The surface this binder covered was an exposed face of a sheet, with aromatic and aliphatic side chains at its centre and lysines along its edges. A loop rich in charged residues lay to one side, and the chain's C-terminal tail lay to another. It belonged to a MoaD/ThiS family protein from a Nitrososphaeria archaeon, and the binder was a 66-residue helical minibinder.

The target sequence was: MVKVTVKAFATIREAIGEFGKISLEFPEQVTVKNLIEVLSKNFGEKFNSEVLDDNGLPKKTIKIFVNGRDIEFLDGLSTNLKDGDEVSLIPPIAGG

The binder started as: DEEEELEKRFYTIFEILAEPFPEDISEGEAERQFISIIKTWMPGVSERIIRRYFKKFLEYRKEVNQ

Co-folded model of the target and the binder:
């Protein structure tokens, strides 16, 4: 079992409820992409409109951290998640 | 005032980023990550300015974590 904690911020927080923090369990090792797909299935349009582009991929302006590290410095959406990993979804608030 | 508005934007970003950045990240890695984020959210800001605000971000985090 792989247990991953998801922390969502700002408008994404509102889309997932639970004060923006939920835990998910997977029977085997999964990637960040897999996690996003599960979140999209679980939370539907509210999540999709905030996080995903028209192609179903995360918007480039959304920052995704694994244990505080930006996935851009890991393997991107292919980054493997381990038991106890914390994934943060952070939208741009200071855009401009 | 353009400088004042930029500073307000940075401090709003500090509030967002203080928690997600790990306590055990090296300063070098934290700086690279901070620069990457700012370049994504505010692409017109020079790297010299971003590095200056990174040092202010470190001070901000110390204050919040007390």
């Amino acid at each position: 079992m792989v247990k991953v904690t998801v922390k969502a911020f700002a408008t994404i927080r509102e889309a997932i409820g639970e004060f923006g923090k939920i835990s998910l369990e997977f029977p085997e090792q999964v990637t960040v992409k897999n996690l996003i797909e599960v979140l999209s299935k679980n939370f539907g349009e509210k999540f999709n409109s905030e996080v995903l582009d028209d192609n179903g991929l995360p918007k480039k302006t959304i920052k995704i951290f694994v244990n505080g590290r930006d996935i851009e410095f890991l393997d991107g959406l292919s980054t493997n998640l381990k038991d106890g990993d914390e994934v943060s979804l952070i939208p741009p608030i200071a855009g401009g | 005032d353009e400088e004042e508005e930029l500073e307000k934007r940075f401090y709003t970003i500090f509030e967002i980023l203080a928690e997600p950045f790990p306590e055990d990240i090296s300063e070098g890695e934290a700086e690279r990550q901070f620069i990457s984020i700012i370049k994504t959210w505010m692409p017109g800001v020079s790297e010299r300015i971003i590095r200056r605000y990174f040092k202010k971000f470190l001070e901000y985090r110390k204050e919040v974590n007390q």

Every structure here, and every gain, loss or tie, was computed rather than measured. Each step mutated the best binder so far, the parent, and was compared with it.

At the outset, the binder's first helix lay against the target's K7, F9, F65, I90 and I93. Its second helix ran past the target's K63, F65 and the loop from G68 to F73, with the binder's W41 reaching the tail at P91 and P92.

## Step 1: I16→K + I37→H

With I16→K + I37→H in place, the target was predicted to be engaged far worse than by the parent. The binder's I16, in the first helix, had rested on the target's I93, and I37, in the second, on the target's K63 and F65. The variant could not be placed reliably on the target. Putting polar groups into these greasy contacts was probably costly, though the blame could not be divided between them. Both isoleucines stayed.

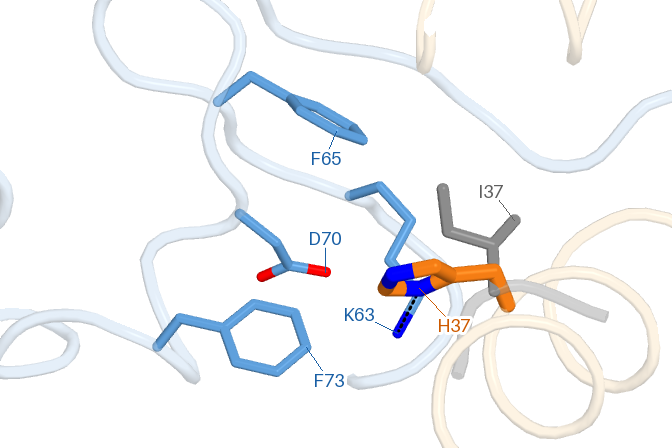
I37→H near the target's K63, F65, D70 and F73, with the old side chain gray, the new one orange and target residues blue. Only one of the repeated predictions is pictured each time, with dashes for its possible hydrogen bonds; the text goes by what most predictions agree on, which may be fewer bonds.

## Step 2: F21→Y + I25→V

With F21→Y + I25→V, predicted binding was about the same as the parent's. Both sat in the loop after the binder's first helix, where F21 had leaned on the target's F65 and I25 on its R69. Those contacts became faint, while the binder's L17 moved against F65, perhaps compensating. Neither mutation was kept.

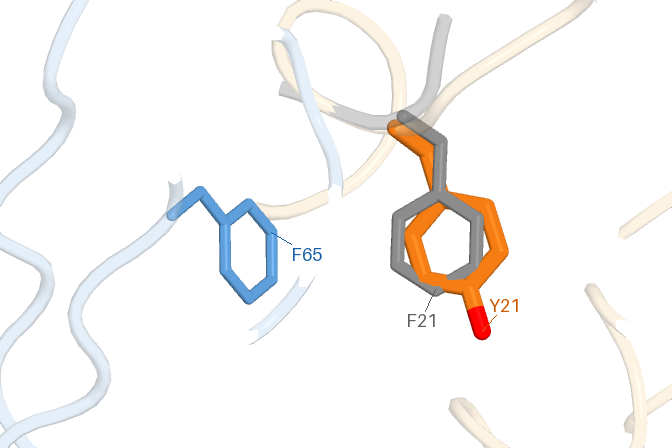
F21→Y beside the target's F65.

## Step 3: S36→H

Put simply, S36→H left the binder sticking much as before in the prediction. The serine, in the second helix, had touched the target's F73. Histidine kept that contact, reached the target's E72 and hydrogen-bonded to its K63. An exposed hydrogen bond often only replaces one with water, which may be why the additions earned nothing. Serine remained.

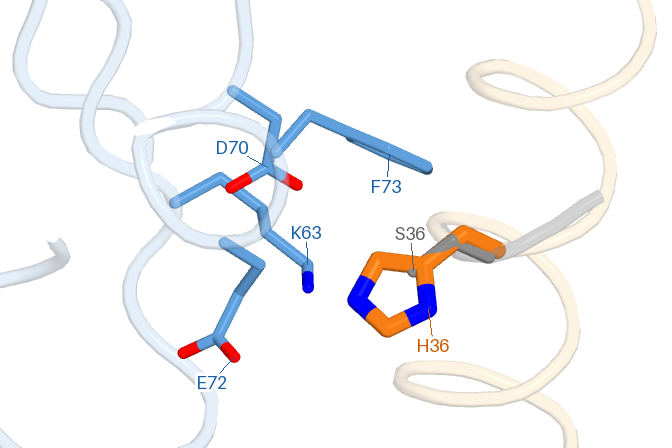
S36→H with the target's K63, D70, E72 and F73.

## Step 4: P20→V

P20→V came out as affinity-enhancing in the calculations. The proline, at the end of the first helix, had covered the target's F9, F65 and I90. Valine held the two phenylalanines, while the binder's I16 gained F9 and I90 and its W41 gained the target's I93. The binder's I25 and Q33 lost their packing against the target's R69 and D70, respectively. Valine restores a backbone NH and is still compact and nonpolar, so it may have let the helix settle better over the hydrophobic centre. This became the parent.

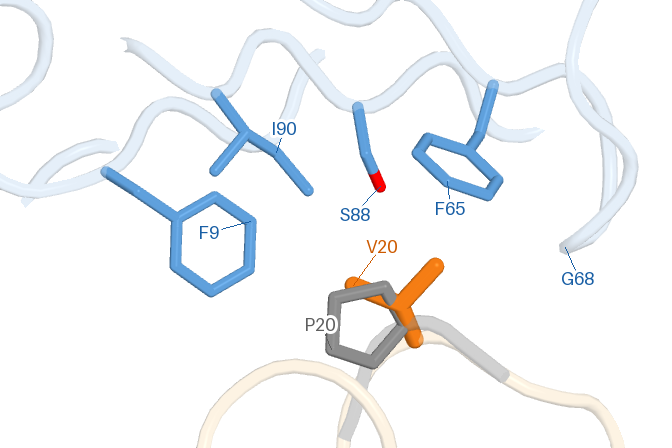
P20→V among the target's F9, F65, G68, S88 and I90.

## Step 5: V20→I

With V20→I, the modelled binder engaged the target about as well as the parent did. Isoleucine retained the target's F9 and F65 and extended to its I90. The site apparently had room for an extra carbon without rewarding it, and valine was retained.

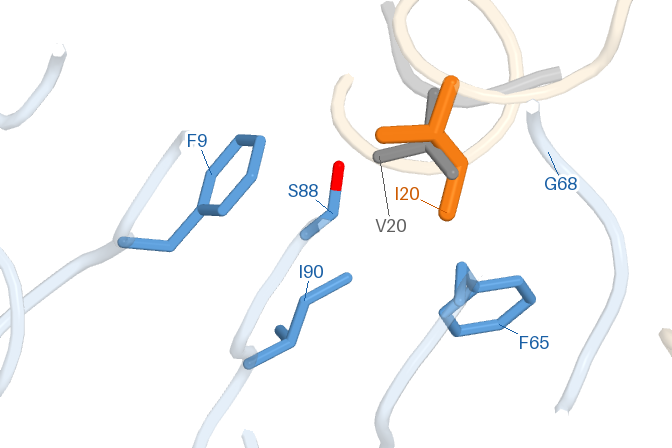
V20→I with the target's F9, F65, G68, S88 and I90.

## Step 6: V20→Y

With V20→Y in place, binding was predicted to be far weaker than for the parent. Valine had nestled against the target's F9 and F65, but tyrosine yielded no dependable bound arrangement. Since proline, valine and isoleucine had all fitted, the likely problem was a large ring with a polar tip in a confined, nonpolar space. The mutation was dropped.

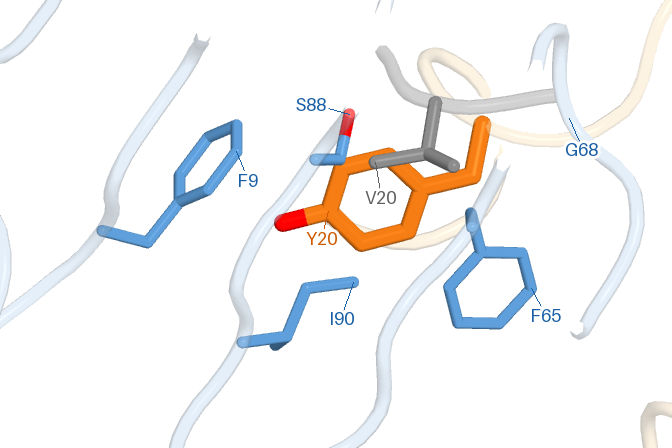
V20→Y amid the target's F9, F65, G68, S88 and I90.

## Step 7: D1→S + S36→N

D1→S + S36→N made the binder stick more tightly, according to the prediction. The binder's first residue had no lasting target contact in either form. At position 36, asparagine kept serine's contact with the target's F73 and added hydrogen bonds to its D70 and E72. An amide is a good donor for such an acidic loop, and it found different hydrogen-bond partners from the histidine tried earlier. That was a plausible explanation, but neither mutation was tested alone. Both were carried forward.

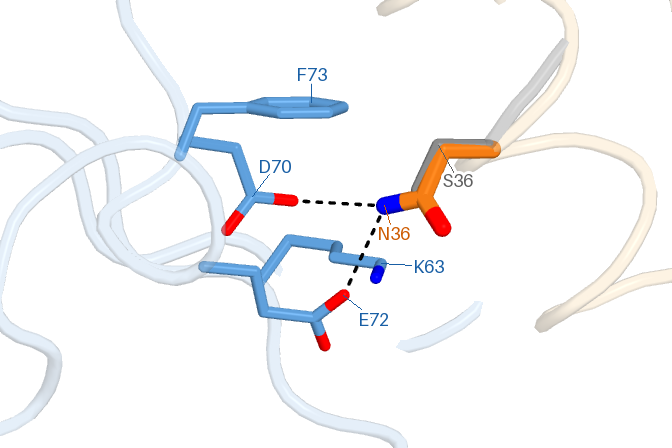
S36→N beside the target's K63, D70, E72 and F73.

## Step 8: E5→D

The computed verdict on E5→D was affinity-neutral. This glutamate, early in the binder's first helix, had only grazed G95 and G96 at the tip of the target's tail. The shorter aspartate lost that touch, which seemed to have been worth little. The parent stood.

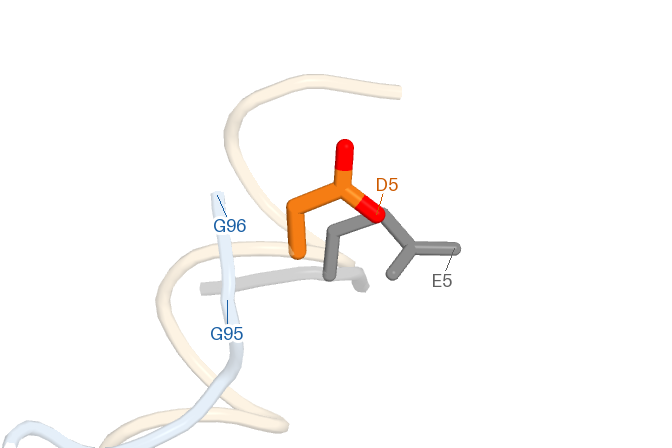
E5→D near the target's G95 and G96.

## Step 9: E5→Q

With E5→Q, the target was expected to be engaged about as well as by the parent. Glutamine preserved the length and removed the charge, and it too made no steady contact with the target's terminal glycines. Neither length nor charge appeared important here, and glutamate stayed.

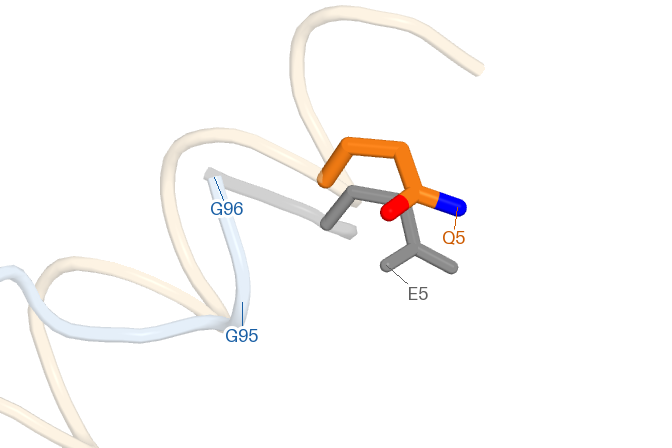
E5→Q with the target's G95 and G96.

## Step 10: T12→A

With T12→A in place, predicted binding was stronger than the parent's. Threonine, in the first helix, had pressed on the target's I93, whereas alanine merely brushed it, so the contacts did not explain the gain. Alanine favors a helix more than threonine does and puts no hydroxyl beside a greasy neighbour, and either property might have helped. The mutation joined the parent.

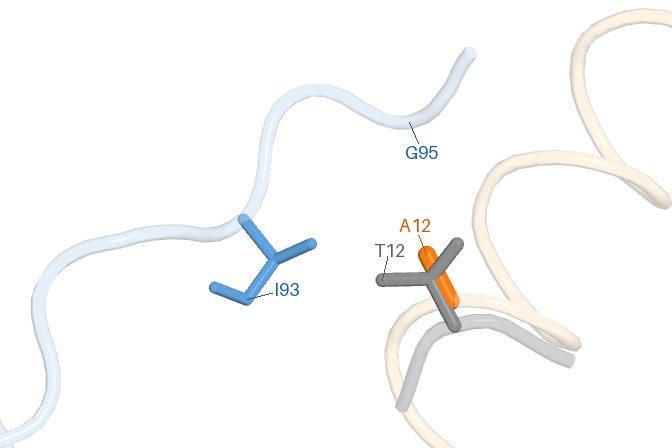
T12→A next to the target's I93 and G95.

## Step 11: R9→K + E19→L

Put simply, R9→K + E19→L loosened the binder's predicted hold. Both lay in the first helix. The binder's R9 had hydrogen-bonded to the backbone of the target's I93 and lain along A94 and G95, and lysine sustained none of this. The binder's E19 had formed a salt bridge with the target's K7 and rested against K7 and F9, which leucine only skimmed. Arginine offers longer reach and more donors than lysine, and leucine cannot pair with a charge, so either loss could have mattered. Both mutations were discarded.

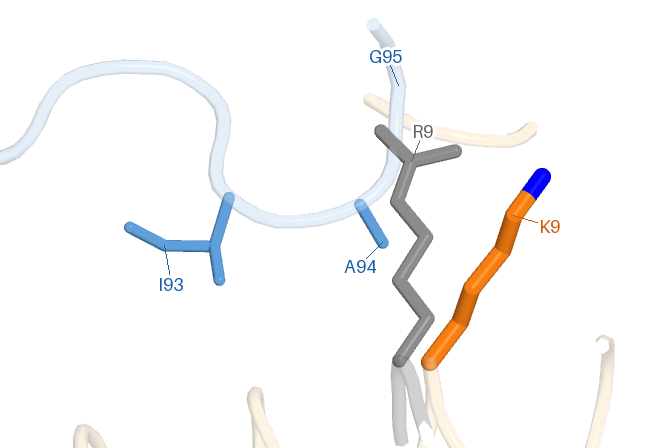
R9→K alongside the target's I93, A94 and G95.

## Step 12: E19→W

E19→W was computed to be strongly affinity-reducing. Tryptophan still lay against the target's K7 and F9, but the salt bridge was gone. Farther along the helix, the binder's R9 also lost its hydrogen bond to the target's I93 backbone and its contact with A94. Nonpolar contact evidently did not replace the charge pair, and the bulky ring may have shifted the helix as well. Glutamate was kept.

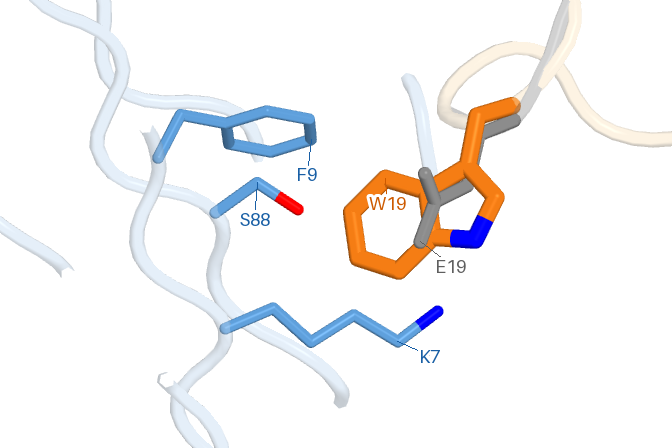
E19→W with the target's K7, F9 and S88.

## Step 13: I37→T

With I37→T, the target was engaged about as well as by the parent in the model. The second-helix isoleucine had sat on the target's F65, while threonine made only glancing contact with F65 and K63. This position therefore seemed to tolerate a small, partly polar side chain. That did not settle whether the larger histidine had done harm in step 1. Isoleucine stayed.

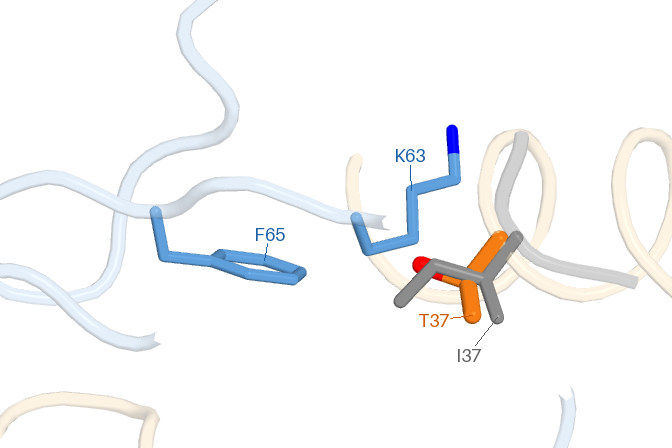
I37→T facing the target's K63 and F65.

## Step 14: E29→L

With E29→L in place, binding was predicted to be stronger than for the parent. The glutamate, in the second helix, had formed a salt bridge with the target's R69, and leucine lay against that arginine instead. Meanwhile, the binder's V20 gained the target's S88 and I90, and its F21 settled against the target's F65. Arginine has a nonpolar stem that leucine can cover, and giving up the charge pair may have allowed a closer fit on the sheet. This variant became the parent.

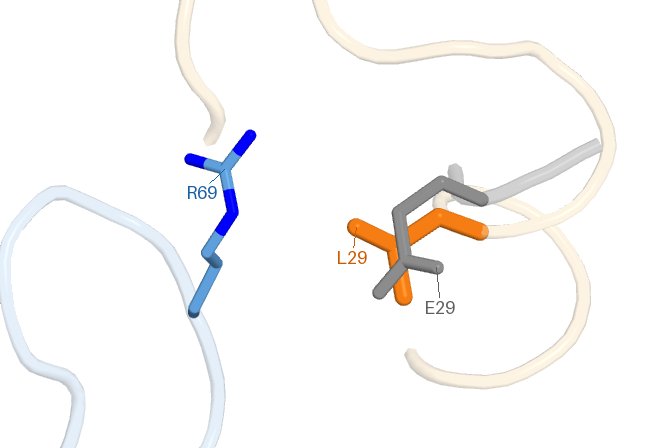
E29→L beside the target's R69.

## Step 15: Y60→F

Y60→F left the binder sticking just as before, as far as the prediction could tell. The residue sat in the binder's third helix and had no persistent contact with the target, with or without its hydroxyl. The mutation was not adopted.

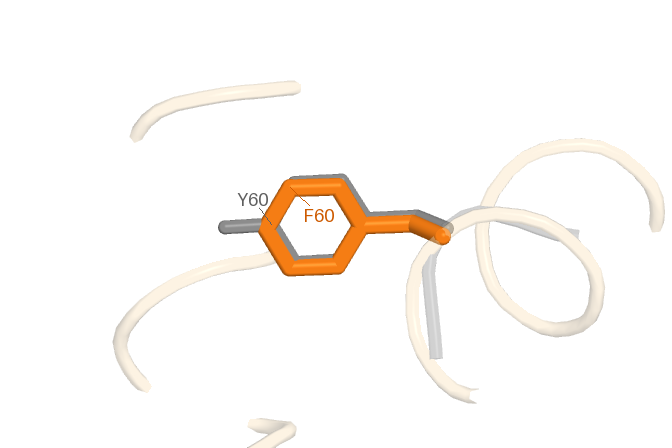
Y60→F, with no target residue close enough to be drawn.

## Step 16: I16→V

The prediction classed I16→V as affinity-neutral. Valine, in the first helix, reached the same target residues as isoleucine: F9, I90 and I93. A slightly smaller branched hydrocarbon appeared to serve this hydrophobic patch equally well. The parent kept its isoleucine.

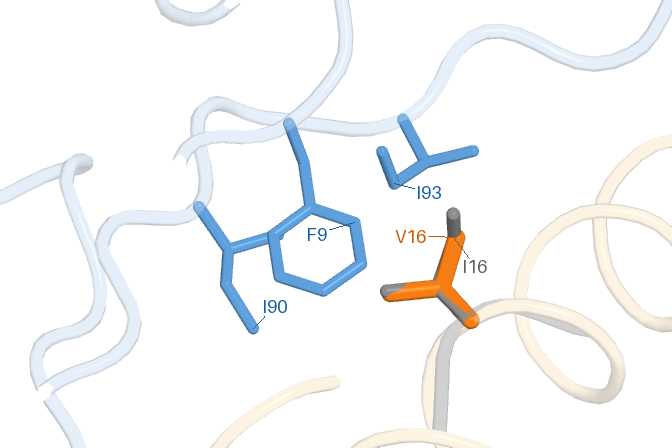
I16→V against the target's F9, I90 and I93.

## Step 17: I37→L

With I37→L, predicted engagement of the target matched the parent's. Leucine lay against the target's K63 and F65, as isoleucine did in this parent, although the binder's V20 slipped away from the target's I90. Together with the threonine result, this suggested that position 37 was not particular about exact shape. Leucine was not carried forward.

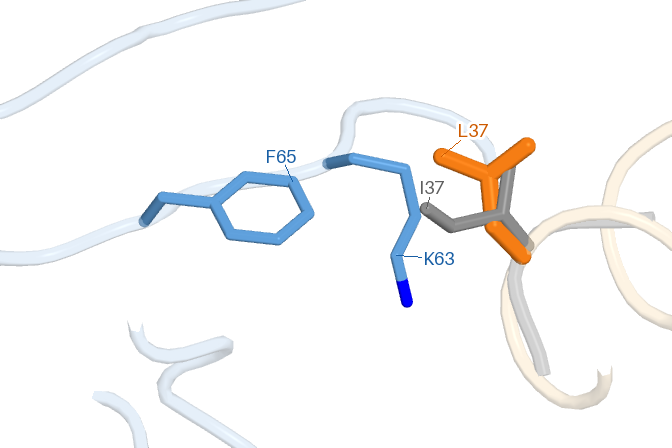
I37→L with the target's K63 and F65.

## Step 18: I16→V + R51→K

With I16→V + R51→K, computed binding was about the same as the parent's. Valine again preserved the contacts with the target's F9, I90 and I93. The binder's position 51, in the third helix, made no steady contact as either arginine or lysine. Since I16→V had been neutral alone, R51→K seemed to make little difference too. Neither was kept.

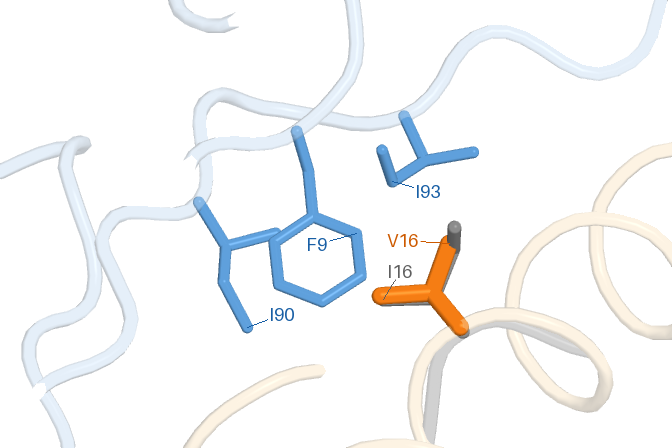
I16→V among the target's F9, I90 and I93.

## Step 19: E2→A

Put simply, E2→A left the predicted grip much as it had been. Neither glutamate nor alanine, at the start of the binder's first helix, stayed in touch with the target, so removing the charge cost no interface contact. The parent was unchanged.

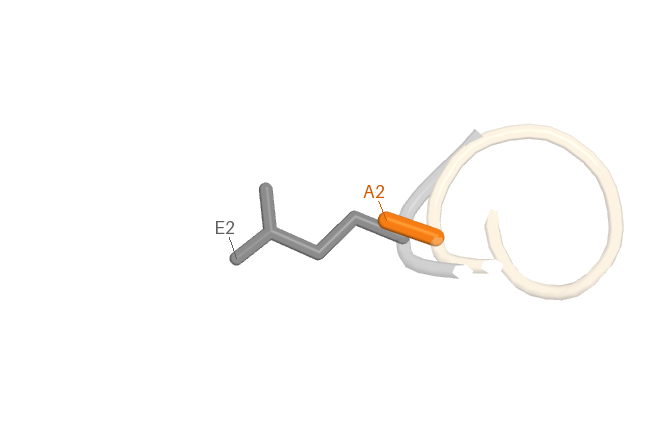
E2→A, with no target residue near enough to be shown.

## The design and its target

The best design was the one from step 14, carrying D1→S + T12→A + P20→V + E29→L + S36→N. It was predicted to bind far better than the starting design, with a confidently modelled interface.

Its sequence was: SEEEELEKRFYAIFEILAEVFPEDISEGLAERQFINIIKTWMPGVSERIIRRYFKKFLEYRKEVNQ

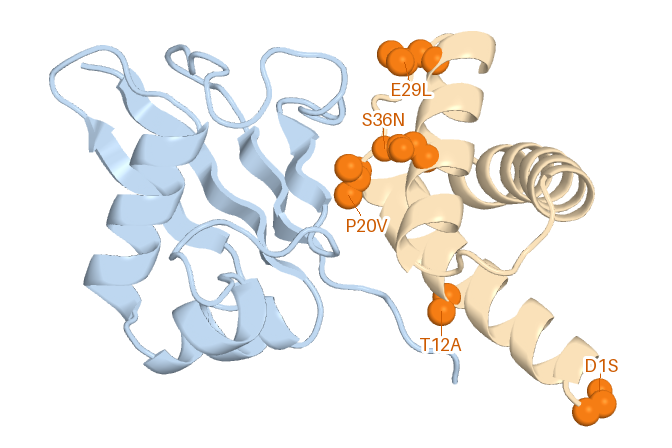
The whole final complex, with the target pale blue, the binder pale orange and the side chains that differ from the start as orange spheres.

The predictions favored compact, nonpolar side chains over the target's F9, F65, I90 and I93. Isoleucine or valine served at binder positions 16 and 20, supported by I13 and F21, and alanine was preferred to threonine at 12. Position 37 accepted isoleucine, leucine or threonine. The binder's W41, never varied, spanned the target's K63 and I90 through I93 and hydrogen-bonded to the T61 backbone, while the binder's T40 hydrogen-bonded to K63.

Around that centre, the predictions favored glutamate at binder position 19 for the target's K7, but leucine at 29 for its R69, so each salt bridge had to be judged separately. The best design also kept arginine at 9 for the target's tail backbone and used the amides of Q33 and N36 to hydrogen-bond to the loop from G68 to E72, although none of these was tested in isolation.

The changes to avoid, on these predictions, were a bulky aromatic at binder position 20, trading the acid at 19 for a hydrophobic residue, and introducing lysine at 16 together with histidine at 37. The mutations tried at positions 2, 5, 51 and 60, which had little or no contact with the target, offered no predicted gain.